# Side-chain substitutions in a minibinder against an HNH nuclease domain-containing protein

This site asks one binder surface to match two kinds of chemistry. The target, an HNH nuclease domain-containing protein from Methanomicrobia, presents a helical face of aliphatic side chains edged with charges, beside loops that mix polar and nonpolar groups. All structures and effects described here are computed predictions, and no binding has been measured.

Target sequence: MDKEAYKKTLNKQKRNRKTSLCCVICGEDDPDVIEMHHPYGRNNSDQVQPLCKNCHSKITREQNKLSPKARSGNASPEQKRAFQIVSIGALLTELGTQLIDVGNEMMQNV

Starting minibinder, 92 residues: GYDYDKALKEHNKIADEMEDEVINSKKSKSEKVIILIKFIIGFLFFVIIIPELIDSIKDEEERKKAERFFDEVSVDTLERMFRMVNAIKKQQ

Here is the predicted structure of the unmutated complex.
């Protein structure tokens, strides 16, 4: 997706929720490393969010463990729900990593 | 039917207030972590409860509207969590 298509997609989403042009997970803002990610996959949702290549690969590593059929438009309703749960789980795992970092930093200052 | 536009506005109001308290207030890191944890707990209830309610909707068009609402709120909520934790990490 070229940069102008990304901007149009993000502008549509901003009418319904706040979306930034930097990586949702880590805050990386170099546009050359930002990719548009479907957090629930194309088979469940049109929602996109910006992720840097590093964070994008961490999330897709979990999503890609599912079969190609389960990730496709031919997935059953049950497969689409499972893919959605895996996708949420992957994002929550990265949030957990960030919280651990916060706690470790707080311990260094005590 | 159910007014998803009103529900989305209510979500945005509450989420904006909690995110603003983390990003812009003078509270300590510890106080802001507590706010973020409360926000995360609310999200966990949302992702446990709402899919079951959606799966019980018999009318296909209404179920699709509920799924879109779930997708929008859950993605928005997750993005806010990351903005909040990143702001806490950068605070001195």
């Amino acid at each position: 997706m070229d940069k102008e298509a990304y901007k149009k997609t993000l502008n549509k989403q901003k009418r319904n929720r706040k979306t930034s042009l930097c990586c949702v997970i880590c805050g990386e803002d170099d546009p050359d490393v930002i990719e548009m990610h479907h957090p629930y996959g194309r088979n469940n949702s049109d929602q996109v969010q910006p992720l840097c290549k590093n964070c994008h690969s961490k999330i897709t590593r979990e999503q890609n463990k599912l079969s190609p059929k389960a990730r496709s438009g031919n997935a059953s309703p049950e497969q689409k729900r499972a893919f959605q749960i895996v996708s949420i789980g992957a994002l929550l795992t990265e949030l957990g990593t960030q919280l651990i970092d916060v706690g470790n930093e707080m311990m260094q200052n005590v | 039917g159910y007014d998803y536009d009103k529900a989305l506005k209510e979500h945005n109001k509450i989420a904006d207030e909690m995110e603003d308290e983390v990003i812009n207030s003078k509270k300590s890191k510890s106080e802001k972590v507590i706010i973020l944890i409360k926000f995360i707990i609310g999200f966990l209830f949302f992702v446990i409860i709402i899919p079951e309610l959606i799966d019980s909707i018999k009318d296909e068009e209404e179920r699709k509207k509920a799924e879109r609402f779930f997708d929008e709120v859950s993605v928005d909520t997750l993005e806010r969590m990351f903005r909040m934790v990143n702001a806490i990490k950068k605070q001195q």

Each mutant is made from, and compared with, the best design so far, called the incumbent.

## Serine 74 to aspartate

Ser74, in binder helix 3, hydrogen-bonds to target Tyr40. With aspartate, the modelled interface deteriorates sharply, and the starting design stays. Asp74 rests against the tyrosine without the hydrogen bond, suggesting that this spot suits a small neutral hydroxyl better than a carboxylate, which is costly to strip of water.

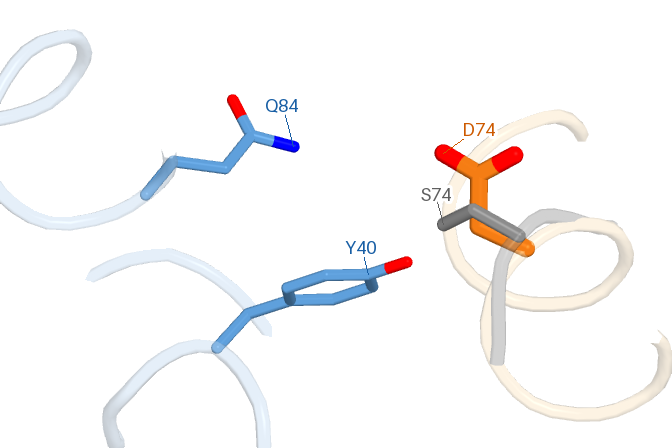
Serine 74 to aspartate, with the old side chain in gray, the new one in orange, and target Tyr40 and Gln84 in blue. The close-ups each come from a single predicted structure, whose polar contacts are dashed; the text follows the consensus of the predictions, so the two can differ.

## Glutamate 79 to aspartate and phenylalanine 82 to tyrosine

In helix 3, Glu79 pairs with target Arg17, touches Val24 and hydrogen-bonds to Gln49. Binder Phe82 lies between target Val24 and Ile25 and the helical residues Leu91, Glu94, Leu95 and Gln98. The pair is computed to be unfavorable and is dropped. Asp79 hydrogen-bonds to target Tyr40 and Gln49 but loses the salt bridge, while Tyr82 trades some packing for hydrogen bonds to the target backbone. Either shorter reach or added polarity could be responsible.

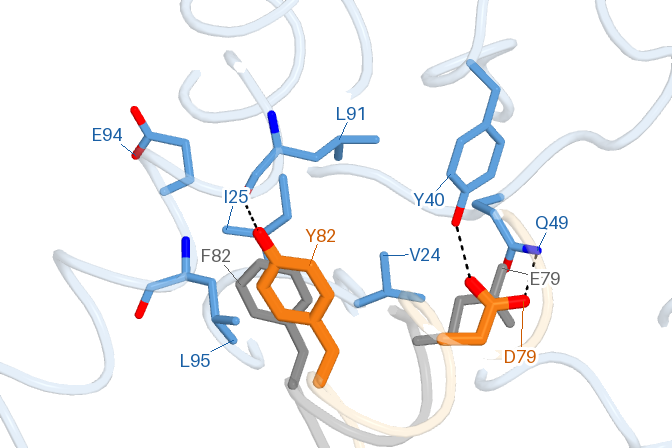
Glutamate 79 to aspartate and phenylalanine 82 to tyrosine, with target Val24, Tyr40, Gln49, Leu91 and Leu95.

## Isoleucine 40 to valine and valine 85 to isoleucine

Binder Ile40, in helix 2, and Val85, in helix 3, both contact target Leu95, and Val85 also meets target Gln98. Predicted affinity is essentially unchanged, so the incumbent stands. Val40 only grazes Leu95, whereas Ile85 extends to target Leu99 and Val102. A loss and a gain may cancel, or both may matter little.

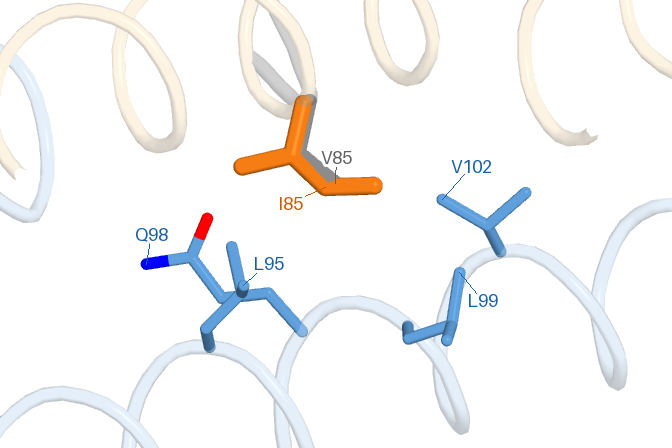
Valine 85 to isoleucine, with target Leu95, Gln98, Leu99 and Val102.

## Valine 85 to leucine and isoleucine 88 to aspartate

Near the end of helix 3, Val85 lies against target Leu95 and Gln98, and binder Ile88 against target Val102. These substitutions are predicted to destabilize the complex and are discarded. Leu85 adds target Leu99, but Asp88 leaves Val102 and sits near target Glu105. Lost packing and charge repulsion are plausible causes, although the aspartate is not tested alone.

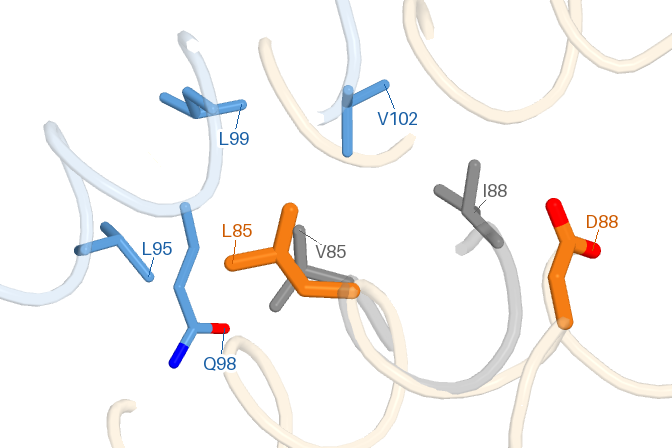
Valine 85 to leucine and isoleucine 88 to aspartate, with target Leu95, Leu99 and Val102.

## Phenylalanine 43 to aspartate

From helix 2, Phe43 covers target Ile88 and Leu92. Aspartate is expected to reduce affinity and is not kept. Asp43 makes no lasting contact with the target, probably because a short, charged group cannot replace a ring against aliphatic side chains.

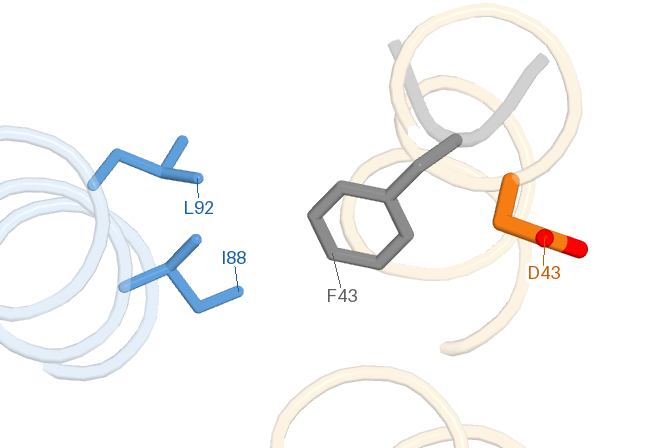
Phenylalanine 43 to aspartate, with target Ile88 and Leu92.

## Isoleucine 40 to asparagine

Binder Ile40 leans on target Leu95. Asparagine is computed to be unfavorable, leaving the incumbent in place. Asn40 only brushes target Leu92 and Leu95, and its amide is presumably a poor partner for leucines, whose side chains offer no hydrogen bonds.

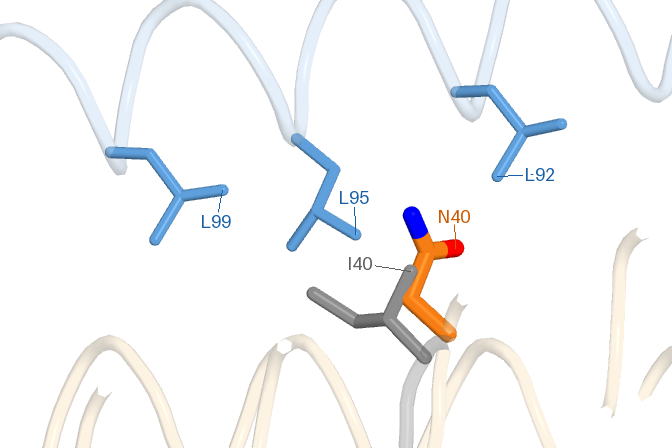
Isoleucine 40 to asparagine, with target Leu92, Leu95 and Leu99.

## Valine 75 to aspartate

Val75, in helix 3, nestles against target loop residues Pro39, Tyr40 and Gln47. The substitution is predicted to destabilize the complex severely and is rejected. Asp75 still touches Tyr40 and forms a salt bridge with target Arg42, but the binder shifts, and its Asp71 and Ser74 lose their contacts with Tyr40. The new ion pair apparently cannot repay the loss of a nonpolar fit.

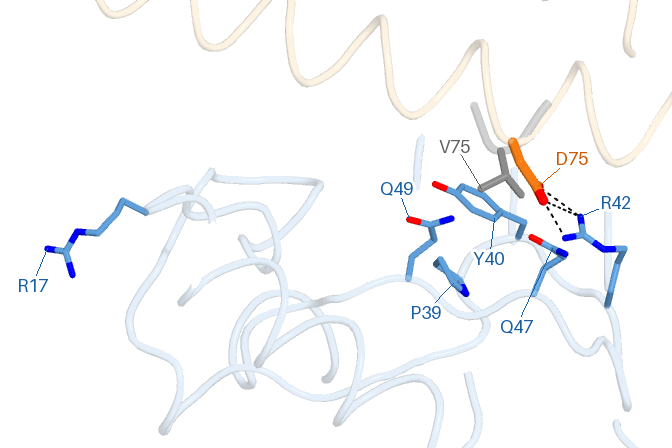
Valine 75 to aspartate, with target Pro39, Tyr40, Arg42 and Gln47.

## Valine 47 to aspartate and glutamate 72 to threonine

Val47, in helix 2, makes marginal contact with target Ile88, as does Glu72, in helix 3, with target Gln47. The modelled interface deteriorates greatly, and neither substitution is retained. The mutant cannot be placed reliably on the target, so contacts offer no explanation. A charge near the hydrophobic face is one possible cause.

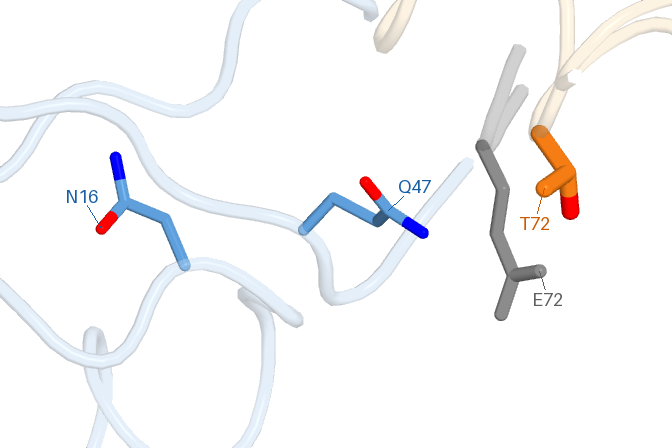
Glutamate 72 to threonine, with target Asn16 and Gln47.

## Leucine 8 to histidine and valine 85 to glutamate

Leu8, in helix 1, has no consistent target contact, while binder Val85 meets target Leu95 and Gln98. Together the substitutions are expected to reduce affinity greatly, and the starting design remains the incumbent. His8 stays off the interface, and Glu85 lies against target Leu95, Gln98 and Leu99. A carboxylate among leucines is probably costly, though histidine might also disturb the binder's fold.

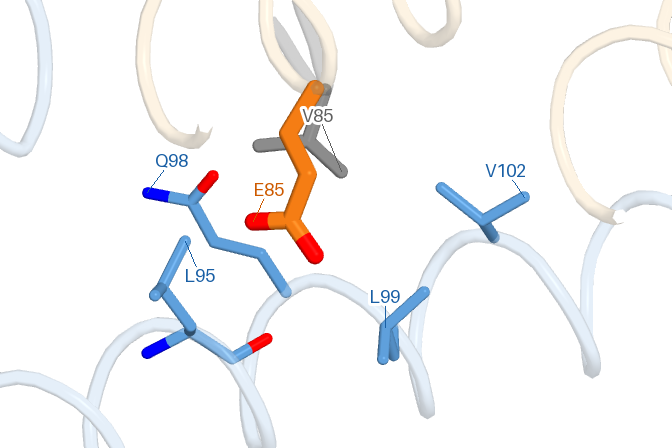
Valine 85 to glutamate, with target Leu95, Gln98, Leu99 and Val102.

## Proline 51 to phenylalanine

Pro51, in helix 2, touches target Arg81. With phenylalanine the modelled interface improves, and this mutant becomes the incumbent. Phe51 spans target Arg81 and Gln84. Elsewhere, binder Phe70 moves from target Gln84 to Tyr40, and binder Phe43 loses target Leu92. The ring may help by covering more surface, and removing proline may also regularize the helix.

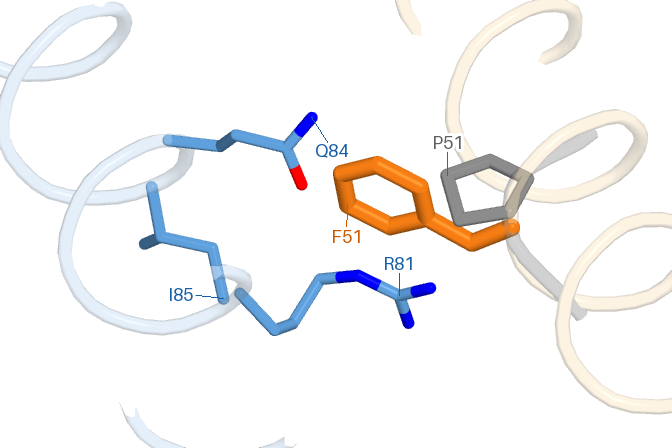
Proline 51 to phenylalanine, with target Arg81, Gln84 and Ile85.

## Phenylalanine 70 to leucine

Phe70, in helix 3, now contacts target Tyr40 and Ile88. Leucine is computed to be strongly unfavorable, so phenylalanine stays. Leu70 merely skims target Gln84, which suggests that linking the target's loop and helix takes the reach of a ring as well as hydrophobicity.

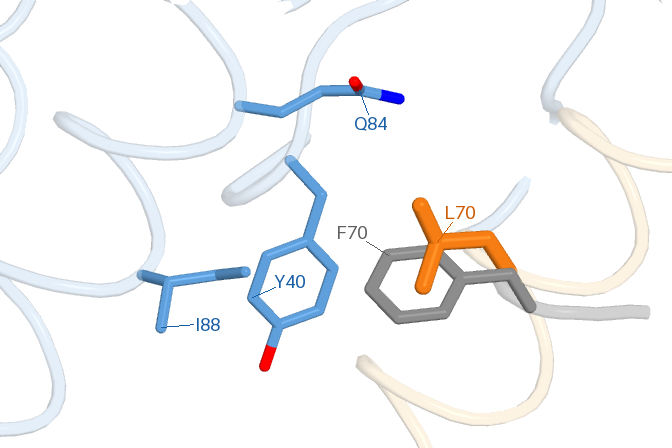
Phenylalanine 70 to leucine, with target Tyr40, Gln84 and Ile88.

## Aspartate 55 to glutamate and methionine 81 to leucine

Asp55, in helix 2, forms a salt bridge with target Arg81, and Met81, in helix 3, contacts target Leu95. The combination is predicted to destabilize the complex and is set aside. Binder Leu81 keeps its predecessor's contact, but Glu55 hardly engages the arginine. The lost salt bridge is a candidate cause, though the two effects cannot be separated.

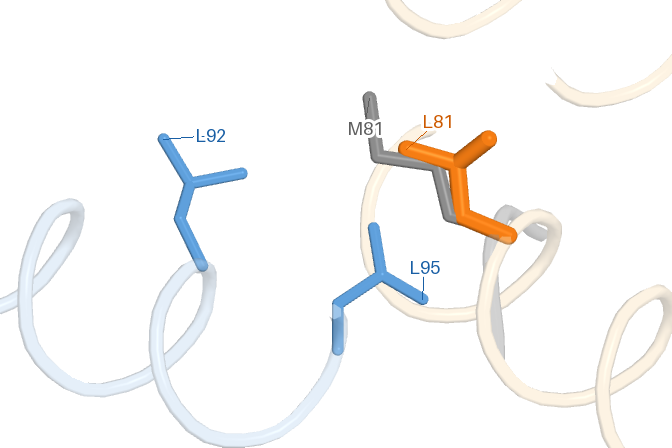
Methionine 81 to leucine, with target Leu92 and Leu95.

## Phenylalanine 43 to methionine

In the incumbent, Phe43 rests on target Ile88. Methionine is expected to reduce affinity substantially and is not adopted. Met43 makes only glancing contact with that isoleucine. Since aspartate also fares poorly here, the position seems to need the broad, rigid face of a ring.

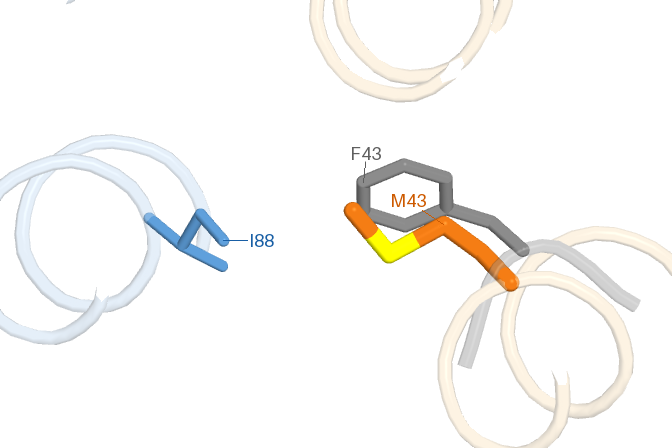
Phenylalanine 43 to methionine, with target Ile88.

## Glutamate 72 to isoleucine

Binder Glu72 forms a salt bridge with target Arg15 in the incumbent. Isoleucine is predicted to stabilize the complex and is carried forward. Ile72 lies against target Gln47, and binder Arg68 gains a salt bridge with target Asp46. The added packing and the replacement ion pair plausibly outweigh the charge interactions lost.

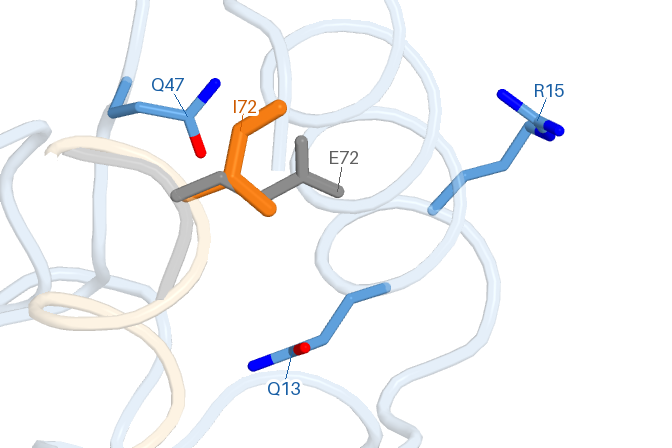
Glutamate 72 to isoleucine, with target Gln13, Arg15 and Gln47.

## Leucine 53 to lysine and glutamate 79 to asparagine

Leu53, in helix 2, makes no regular target contact. Binder Glu79, now without a salt bridge, touches target Val24 and hydrogen-bonds to Gln49. The pair is computed to be favorable, and both substitutions join the incumbent. Asn79 keeps the same partners and Lys53 gains none, while target Gln84 exchanges contact with binder Phe51 for a hydrogen bond to binder Asp71. The contacts do not clearly explain the gain or assign it to either substitution.

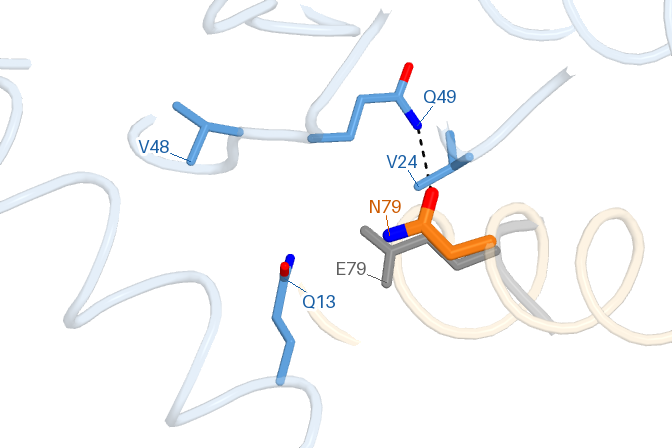
Glutamate 79 to asparagine, with target Gln13, Val24, Val48 and Gln49.

## Glutamate 17 to lysine and aspartate 55 to glutamate

Glu17, in helix 1, has no stable target partner, whereas binder Asp55 pairs with target Arg81. The modelled interface deteriorates, and the incumbent is retained. Lys17 stays unengaged and Glu55 keeps the salt bridge, so the contacts leave the loss unexplained. Both mutants containing Glu55 lose ground, which hints at a preference for aspartate without isolating it.

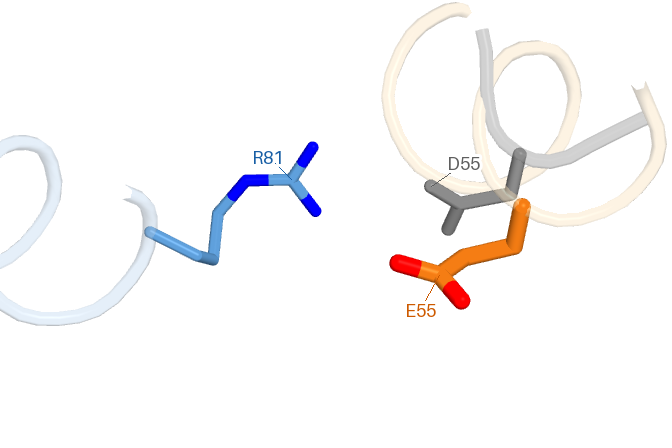
Aspartate 55 to glutamate, with target Arg81.

## The resulting design

The best design carries proline 51 to phenylalanine, leucine 53 to lysine, glutamate 72 to isoleucine and glutamate 79 to asparagine. It is computed to be far more favorable than the start, and its interface is predicted with confidence.

Final sequence: GYDYDKALKEHNKIADEMEDEVINSKKSKSEKVIILIKFIIGFLFFVIIIFEKIDSIKDEEERKKAERFFDIVSVDTLNRMFRMVNAIKKQQ

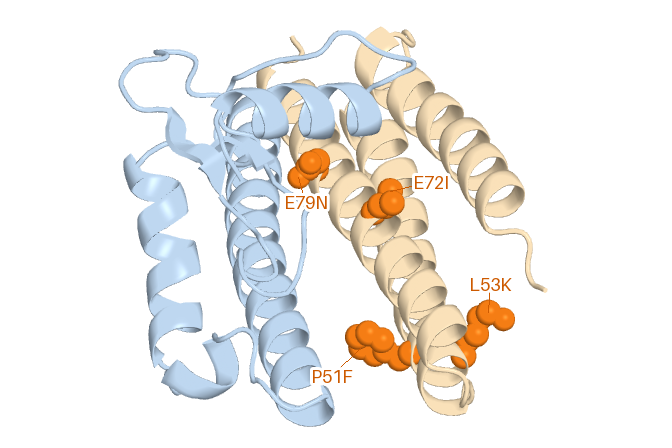
The final complex, with the target in pale blue, the binder in pale orange and the substituted side chains as orange spheres.

## What this target wants from a binder

Along the target's helical face, the predictions favor phenylalanine at binder positions 43, 51 and 70, against target Ile88, Arg81, and Gln84 with nearby Tyr40, respectively. Even nonpolar replacements fare badly at 43 and 70. Hydrophobic residues at binder positions 40, 78, 81, 82, 85 and 88 cover the target from Leu91 to Val102, although position 78 is untested and most of the others are changed only in pairs.

At the loops, the predictions favor serine at binder position 74 to hydrogen-bond with target Tyr40, valine at 75 and isoleucine at 72. A neutral amide at 79 suffices for target Gln49, and binder Asp55 remains the best-supported charged partner for target Arg81.

The main thing to avoid is a new carboxylate against nonpolar surface. Aspartate alone is computed to be unfavorable at binder positions 43, 74 and 75, even when it gains a salt bridge, and paired substitutions suggest the same caution about acidic residues at 47, 85 and 88.